# Fitting a helical minibinder to a bacterial CBS domain protein

The starting design is a 63-residue minibinder with three helices, all of which touch its target, a bacterial CBS domain-containing protein.

Target sequence: MRRIEFPSEQREFRRLTAAVLMERNVVTCRPSDTARHVAAELTTSNFGMLPVVRERGVLVGLVSEFDLLKVLMEGRDLDTVPAEEIMTRQITTVQEDTPVDEVIRLLEREHLIRVPVVLDGKLMGIVARRDILYGYLKTTATNWP

Starting binder: MTPEEIILKVFDRHLKELEENIQNKELYPYFDRIPELFAELLEAYGNGDKEEFMRVYEELERQ

Predicted starting complex, target first:
Amino acid sequence: MRRIEFPSEQREFRRLTAAVLMERNVVTCRPSDTARHVAAELTTSNFGMLPVVRERGVLVGLVSEFDLLKVLMEGRDLDTVPAEEIMTRQITTVQEDTPVDEVIRLLEREHLIRVPVVLDGKLMGIVARRDILYGYLKTTATNWP
Amino acid sequence: MTPEEIILKVFDRHLKELEENIQNKELYPYFDRIPELFAELLEAYGNGDKEEFMRVYEELERQ
């Protein structure tokens, strides 16, 4: 499997954590939101999945485009299907203090583009491969005149 | 443009192919060109090898 790798010599980069790298502006939905609402958010935001959060920001699921396709293939009305019925409840997540090298390994191992960051079950942000690349570049920006 | 700006530009431009190598490797085993060149770009950057960096960037621009 071919993947992006960063040079192993960057000590400042290795000390970065998910909290430092994550995107905090995350569009979410609630368990009671309809599949139609979720579809609109996924289409508009160009994300492959939408986090489902409960009161106080508790992450309870993810809805992907594939989940929506299944609803449509079953002939169900998107206006009648809540997100909580179709969401994936088994969510791979990381913690705010998770080191970047562990985030990288997790993304590679699970074949993920991005991973939610949680604190006490609350969604704090999302780390994508681009965020990790940005973190690497910021910690090495002094290599060239 | 700085080397960092170039790297981000290349990543964003080829995002679909780079991300597809993560998710769909088994379906498309022959799509190694962009990810391999990007890895070379990062290696040249980390080594401070300006000539190799620019050579690889020019090759990526041809894709």
């Amino acid at each position: 499997m071919r993947r992006i790798e960063f040079p192993s010599e960057q000590r400042e980069f290795r000390r970065l954590t998910a909290a430092v790298l994550m995107e905090r502006n995350v569009v979410t939905c609630r368990p009671s939101d309809t599949a139609r609402h979720v579809a609109a958010e996924l289409t508009t935001s160009n994300f492959g999945m939408l986090p489902v959060v409960r009161e106080r920001g508790v992450l309870v699921g993810l809805v992907s485009e594939f989940d929506l396709l299944k609803v449509l293939m079953e002939g169900r009305d998107l206006d009648t299907v809540p997100a909580e019925e179709i969401m994936t409840r088994q969510i791979t997540t990381v913690q705010e203090d998770t080191p970047v090298d562990e985030v990288i390994r997790l993304l590679e191992r699970e074949h993920l583009i991005r991973v939610p960051v949680v604190l006490d079950g609350k969604l704090m942000g999302i780390v994508a491969r681009r965020d990790i690349l940005y973190g690497y570049l910021k910690t090495t920006a002094t290599n060239w005149p | 443009m700085t080397p960092e700006e170039i790297i981000l530009k290349v990543f964003d431009r080829h995002l679909k192919e780079l991300e597809e190598n993560i998710q769909n490797k088994e379906l498309y085993p022959y799509f190694d060109r962009i990810p391999e060149l990007f890895a070379e770009l990062l290696e040249a950057y980390g080594n401070g090898d300006k000539e190799e960096f620019m050579r690889v960037y020019e090759e990526l621009e041809r894709q």

The binder's first helix lays Ile7, Leu8 and Phe11 against a target helix bearing Arg129, Arg130, Leu133 and Leu137. Binder Asp12 forms a salt bridge with Arg130, and Glu19, Ile22 and Gln23 meet a target loop at His111 and Ile113. The second helix touches the target's N-terminal stretch and, through Tyr45, the area around target Tyr136. Binder Pro3, Lys50 and Phe53 gather around target Trp144.

All structures here are models, and every effect on binding is a computed estimate that no experiment has tested. Each variant is compared with the parent sequence, meaning the best design up to that point.

## Along the first and second helices

What happens on changing binder lysine 25 to isoleucine? The variant underperforms in silico. Lys25 rests against target Met1, whereas with isoleucine the complex cannot be placed reliably. A branched, greasy side chain may suit this spot less well than a flexible, charged one, but there are no dependable contacts to check that against.

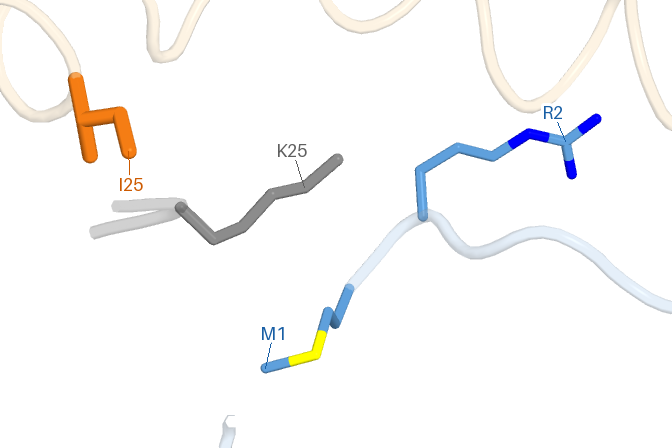
Lysine 25 to isoleucine, overlaid on the parent's pose near target Met1 and Arg2, with the old side chain gray, the new one orange and target residues blue. Dashes in these pictures mark polar contacts in a single prediction; the text counts only contacts that most of the models share.

How about leucine 15 to glutamate? This mutation outperforms the parent in silico and is carried forward. Neither side chain holds a steady contact with the target, and binder Ile22 and Gln23 lose their respective contacts with target Arg129 and Ile113. A negative charge may suit the arginine-rich surface nearby, though the contacts do not explain the gain.

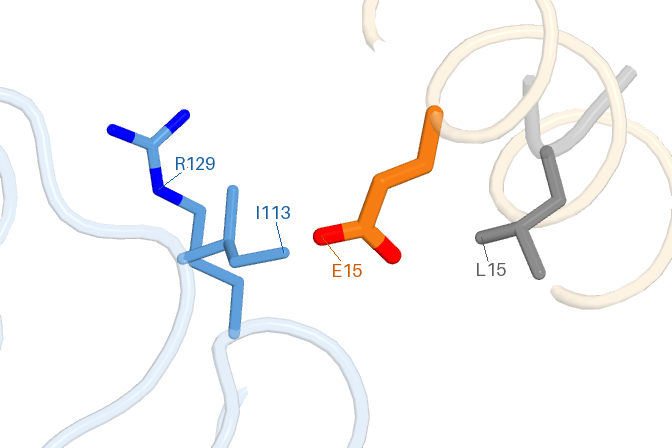
Leucine 15 to glutamate, with target Ile113 and Arg129.

Can the first helix take phenylalanine 11 to arginine? In silico, the variant underperforms by a wide margin. The parent's ring lies against target Arg130 and Leu133, while the variant has no trustworthy pose. Arginine probably removes a hydrophobic anchor and brings positive charge to an already positive patch.

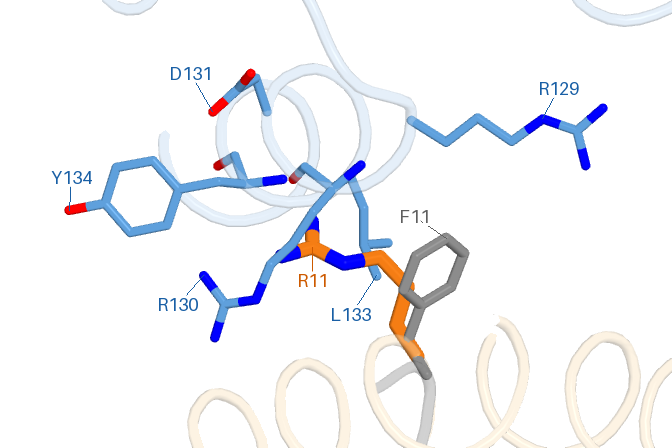
Phenylalanine 11 to arginine, overlaid on the parent's pose beside target Arg129, Arg130 and Leu133.

And phenylalanine 38 to histidine, on the second helix? It falls far below the parent in silico. Phe38 only grazes target Leu133, yet histidine leaves the docking uncertain. So light a contact hardly accounts for the loss; the nonpolar ring may also support the binder's own helix packing.

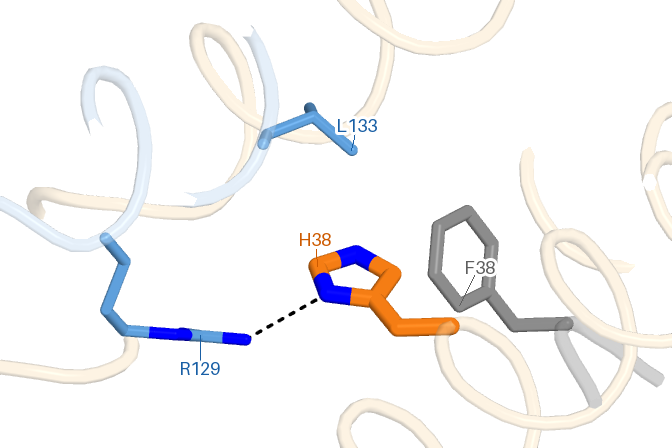
Phenylalanine 38 to histidine, near target Arg129 and Leu133.

## Around target Glu108, His111 and Ile113

What does proline 35 to glutamine do? The variant outperforms in silico and becomes the parent sequence. Proline has no steady target contact, but glutamine reaches target Glu108. Binder Glu15 and Leu18 now meet target Ile113, and Glu19 forms a salt bridge with target Arg114, although Glu4 leaves target Leu137. Proline lacks the backbone NH that helices use for hydrogen bonding, so removing it may let the binder settle differently.

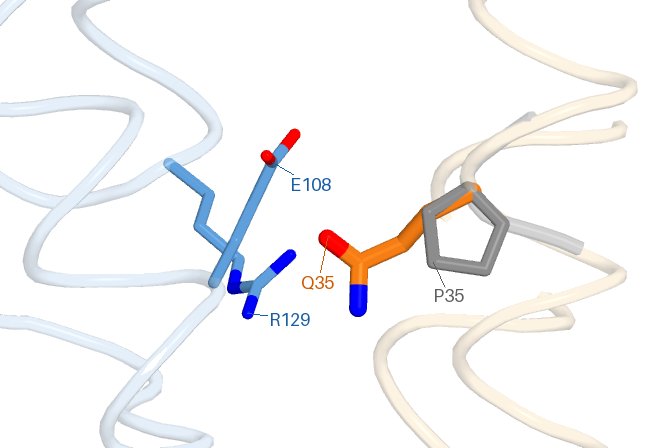
Proline 35 to glutamine, with the old binder overlaid on the new pose beside target Glu108 and Arg129.

What comes of leucine 18 to phenylalanine? It outperforms the parent in silico, so it joins Glu15 and Gln35 in the parent sequence. Leucine touches only target Ile113, whereas the ring spans His111, Ile113 and Arg129, and binder Ile22 also settles against Ile113. A broad aromatic face likely fills this space more completely.

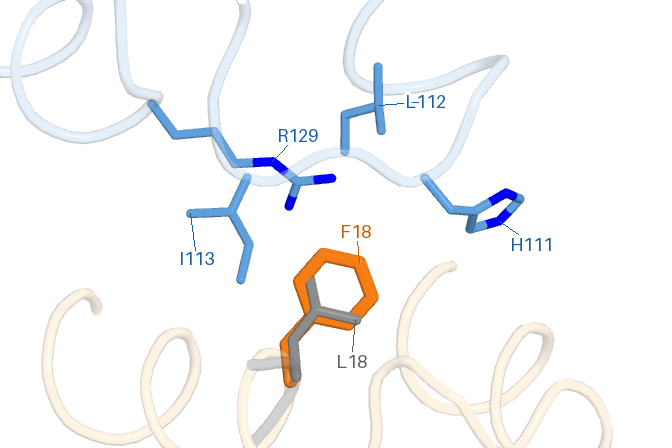
Leucine 18 to phenylalanine, among target His111, Ile113 and Arg129.

Does aspartate 32 to asparagine make a difference? It does: the variant underperforms in silico. The parent's Asp32 hydrogen-bonds to target His111, but asparagine finds no lasting partner. Binder Phe18 comes away from His111 and Ile113, despite new contacts earlier in the first helix. The carboxylate may be the better hydrogen-bond acceptor here.

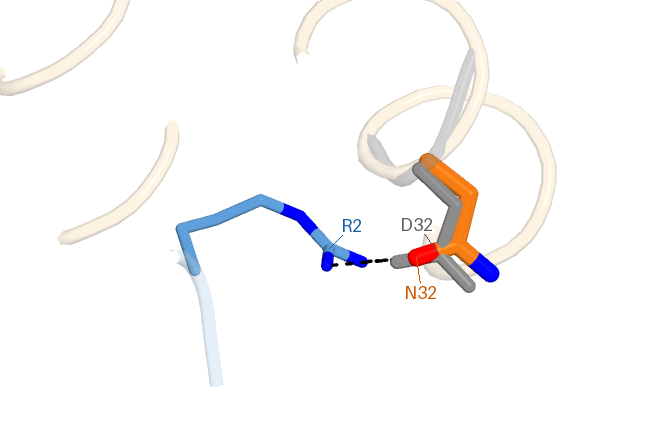
Aspartate 32 to asparagine, with the old binder overlaid on the new pose near target Arg2.

How does phenylalanine 18 to tyrosine fare? In silico it underperforms the parent. Tyrosine keeps target Ile113 and Arg129 but trades His111 for Arg2, and binder Tyr28 loses His111 too. The added hydroxyl seems to disturb the fit against this loop, even though binder Gln35 gains a hydrogen bond to the backbone of target Ile4.

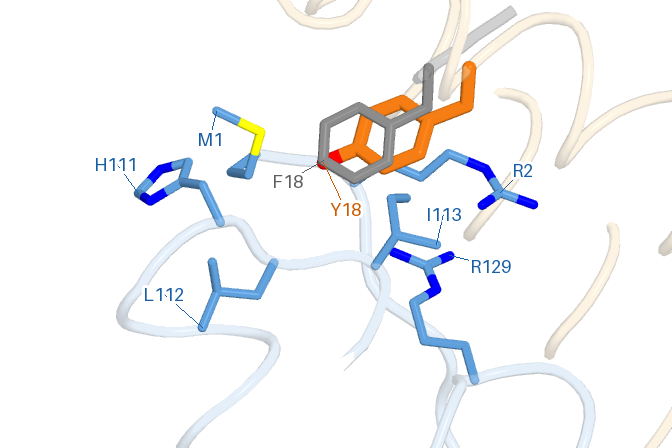
Phenylalanine 18 to tyrosine, with target Arg2, His111, Ile113 and Arg129.

## Target Phe66 and the Arg129 patch

What follows from glutamine 23 to glutamate, in the binder's loop? The variant is level with the parent in silico, and glutamine stays. Both side chains lean on target Phe66, which suggests that this contact is indifferent to the added charge.

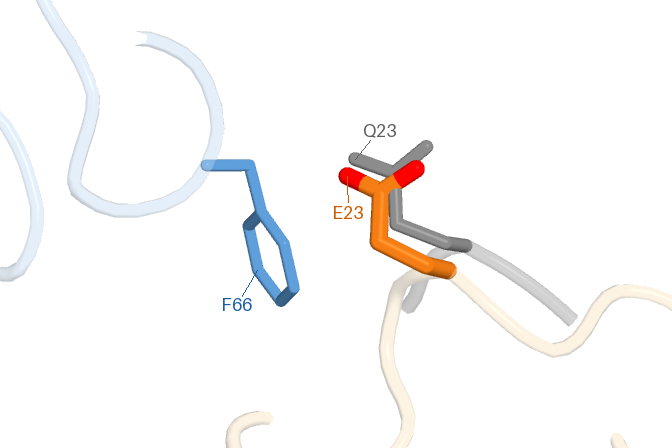
Glutamine 23 to glutamate, beside target Phe66.

What if the mutation is glutamate 15 to alanine? The variant underperforms in silico. In the current parent, Glu15 lies against target Ile113 and Arg129 and forms a salt bridge with the arginine. Alanine keeps none of this, and binder Phe18 also loses Arg129. Glutamate's reach and charge both appear useful.

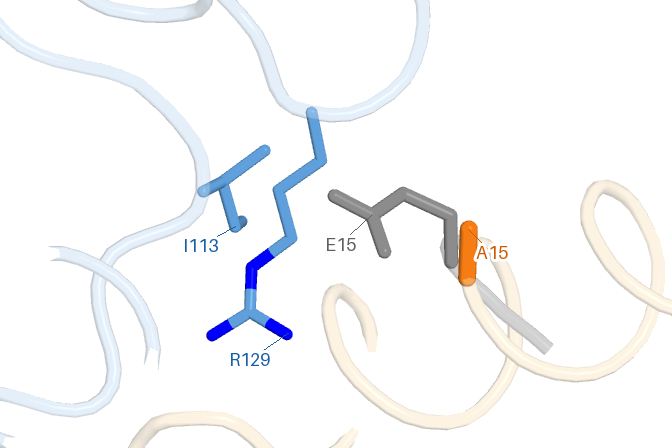
Glutamate 15 to alanine, with target Ile113 and Arg129.

Does glutamine 23 to tyrosine change the picture? It roughly ties with the parent in silico and is not kept. Tyrosine retains the contact with target Phe66 and adds a hydrogen bond to target Ser64, while binder Tyr45 picks up target Trp144. An exposed hydrogen bond may gain little over one to water.

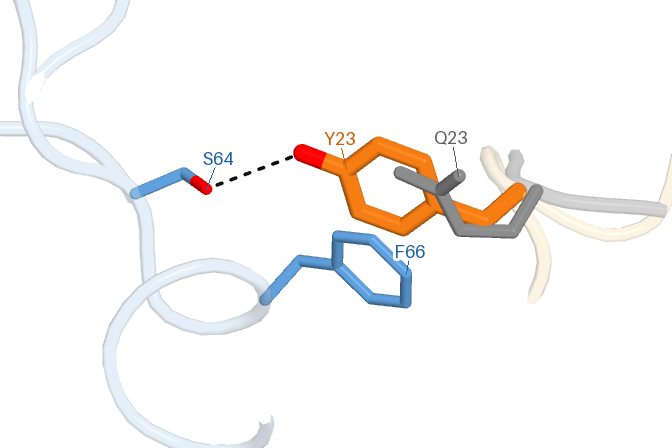
Glutamine 23 to tyrosine, near target Ser64 and Phe66.

And glutamine 23 to arginine? The in silico result is essentially unchanged, so the parent stands. Arginine also rests on target Phe66, and binder Tyr45 gains a backbone hydrogen bond with target Thr142. With acidic, basic and aromatic replacements all comparable, this position looks permissive.

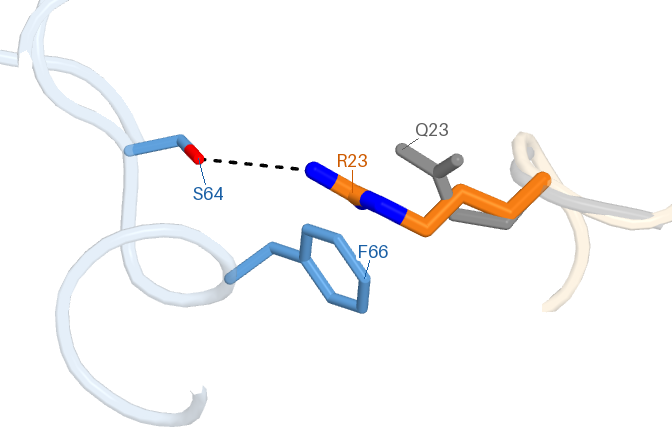
Glutamine 23 to arginine, near target Ser64 and Phe66.

What is the effect of glutamate 15 to aspartate? This variant underperforms in silico. Aspartate preserves the salt bridge with target Arg129 but no longer touches Ile113. Binder Phe18 loses Arg129, and Ile22 loses Ile113. Charge alone is apparently insufficient: glutamate's extra methylene lets it pack as well as pair.

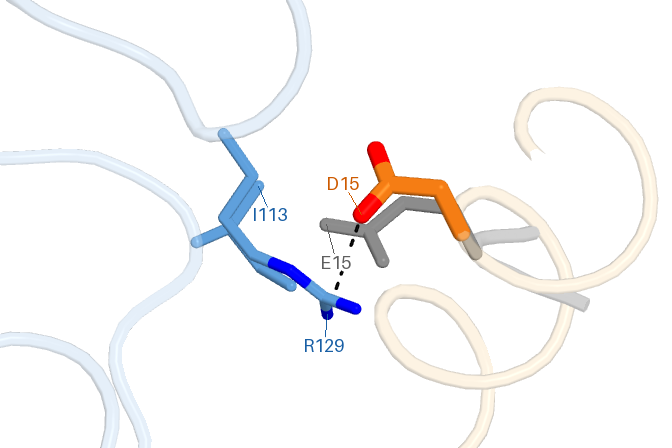
Glutamate 15 to aspartate, with target Ile113 and Arg129.

How does the same shortening play out in glutamate 19 to aspartate? It, too, underperforms the parent in silico. Glu19 lies on target Ile113 and pairs with Arg114, whereas aspartate holds neither. The binder shifts, gaining contacts early in its first helix while Glu15 leaves target Arg129 and Phe18 leaves His111 and Ile113. The longer acid probably helps secure this end of the helix.

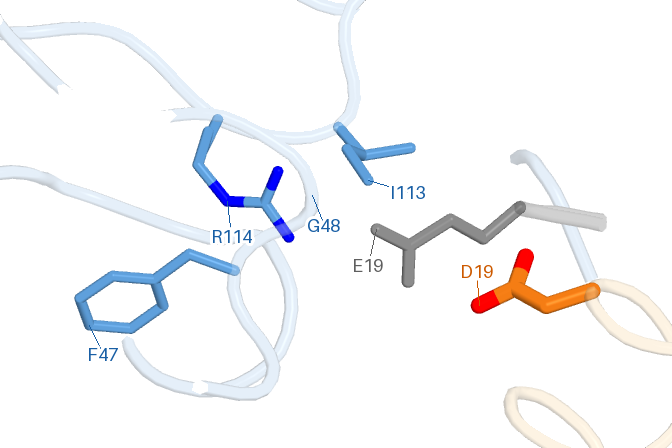
Glutamate 19 to aspartate, with target Phe47, Gly48, Ile113 and Arg114.

## Across the helical face

What happens with leucine 42 to tryptophan? The variant underperforms heavily in silico. Leucine nestles among target Phe6, Leu133 and Tyr136, and makes a backbone hydrogen bond with Tyr136. Tryptophan gains Leu137 but gives up Phe6 and that bond, and binder Tyr45 loses target Thr140 and Thr142. The indole is probably too bulky and displaces its neighbors.

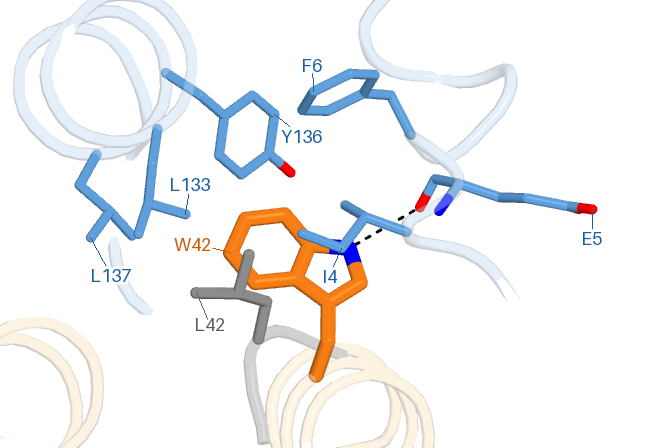
Leucine 42 to tryptophan, among target Phe6, Leu133, Tyr136 and Leu137.

Does isoleucine 6 to methionine matter? In silico it performs much like the parent, which is retained. Neither residue steadily touches the target. Binder Leu8 loses target Tyr134 and Phe38 loses target Leu133 at no evident cost, so those particular contacts may be marginal.

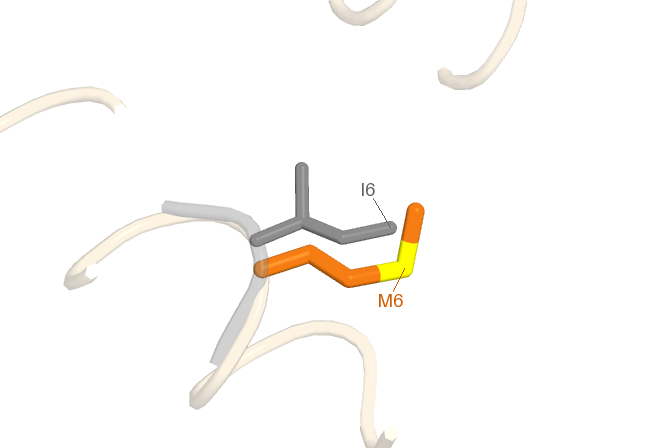
Isoleucine 6 to methionine, with no target residue close enough to draw.

## The second helix near target His111 and Ile4

What does aspartate 32 to glutamate bring? The mutation underperforms in silico. The charge remains, but the hydrogen bond to target His111 disappears, along with binder Phe18's contact with His111 and Glu15's packing against target Arg129. Taken with the asparagine variant, this suggests that the site needs both aspartate's charge and its short reach.

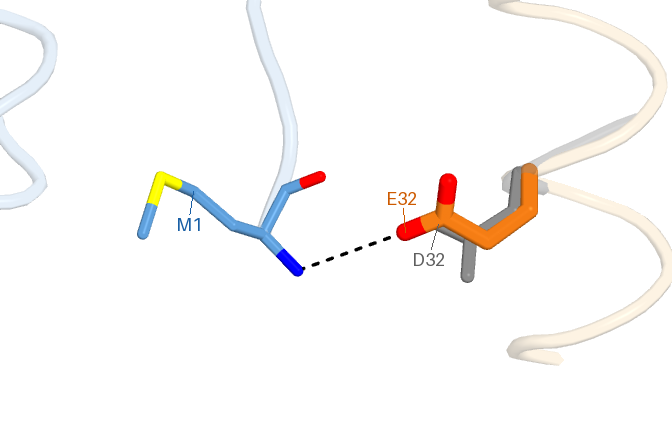
Aspartate 32 to glutamate, with the old binder overlaid on the new pose near target Met1.

How about glutamine 35 to glutamate? The parent outperforms this variant in silico. Gln35 now just brushes target Ile4, Glu108 and Arg129. Glutamate forms salt bridges with target Arg2 and Arg129 and a hydrogen bond to the backbone of Ile4. However, binder Phe18 loses His111 and Arg129, and Ile22 loses Ile113. The new attractions may pull the binder away from more valuable packing, and Glu108 may repel the acid.

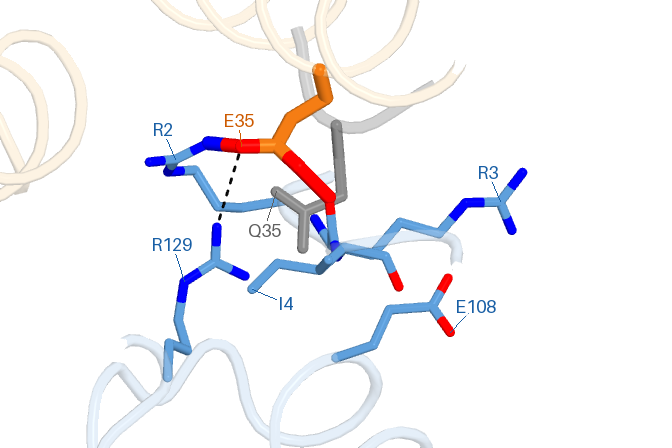
Glutamine 35 to glutamate, with target Arg2, Arg3, Ile4, Glu108 and Arg129.

Where does glutamine 35 to isoleucine land? It is on a par with the parent in silico, and glutamine remains. Isoleucine sits against target Ile4 and Glu108, which glutamine touches only lightly. The amide therefore seems dispensable, and the earlier gain may come from replacing proline with an uncharged residue.

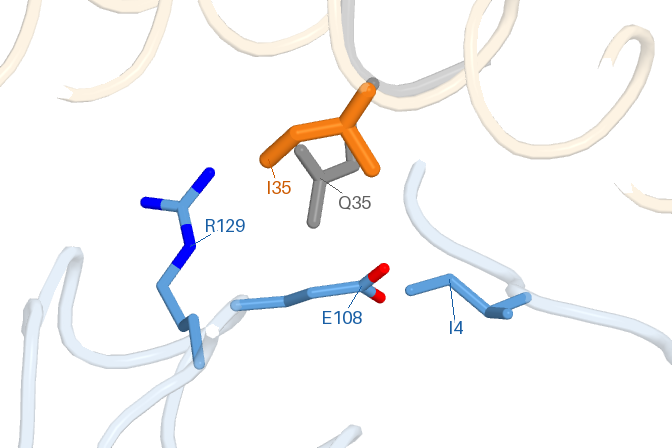
Glutamine 35 to isoleucine, with target Ile4, Glu108 and Arg129.

## What this target wants from a binder

The best design carries leucine 15 to glutamate, leucine 18 to phenylalanine and proline 35 to glutamine. It far outperforms the starting design in silico, and its interface is predicted with confidence.

Final binder: MTPEEIILKVFDRHEKEFEENIQNKELYPYFDRIQELFAELLEAYGNGDKEEFMRVYEELERQ

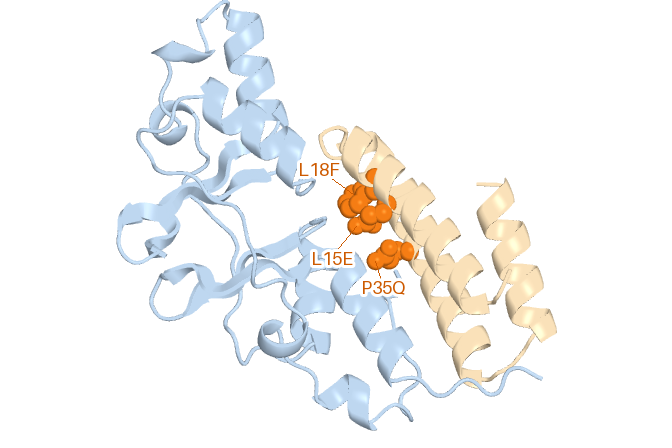
The final complex, with the target pale blue, the binder pale orange and the side chains that differ from the start as orange spheres.

The predictions favor a closely fitted hydrophobic center around target Leu133, with binder Phe11, Phe38 and Leu42. Arginine at 11, histidine at 38 and tryptophan at 42 are the costliest mutations. Binder Ile7, Leu8 and Tyr45 extend this surface, Asp12 pairs with target Arg130, and Pro3, Lys50 and Phe53 surround target Trp144, though none of these binder positions is tested by mutation.

Around target His111 and Ile113, the models prefer binder Phe18 over leucine or tyrosine, flanked by acids of particular lengths. Glutamates at 15 and 19 can pack on Ile113 while pairing with target Arg129 and Arg114, respectively, and the shorter aspartate at 32 meets His111. Binder position 35 does best with uncharged glutamine or isoleucine, lysine is preferred to isoleucine at 25, and positions 6 and 23 tolerate the replacements tried.

Above all, the predictions argue against mutations that loosen Phe18's seat on the target, even when they add a salt bridge or hydrogen bond elsewhere.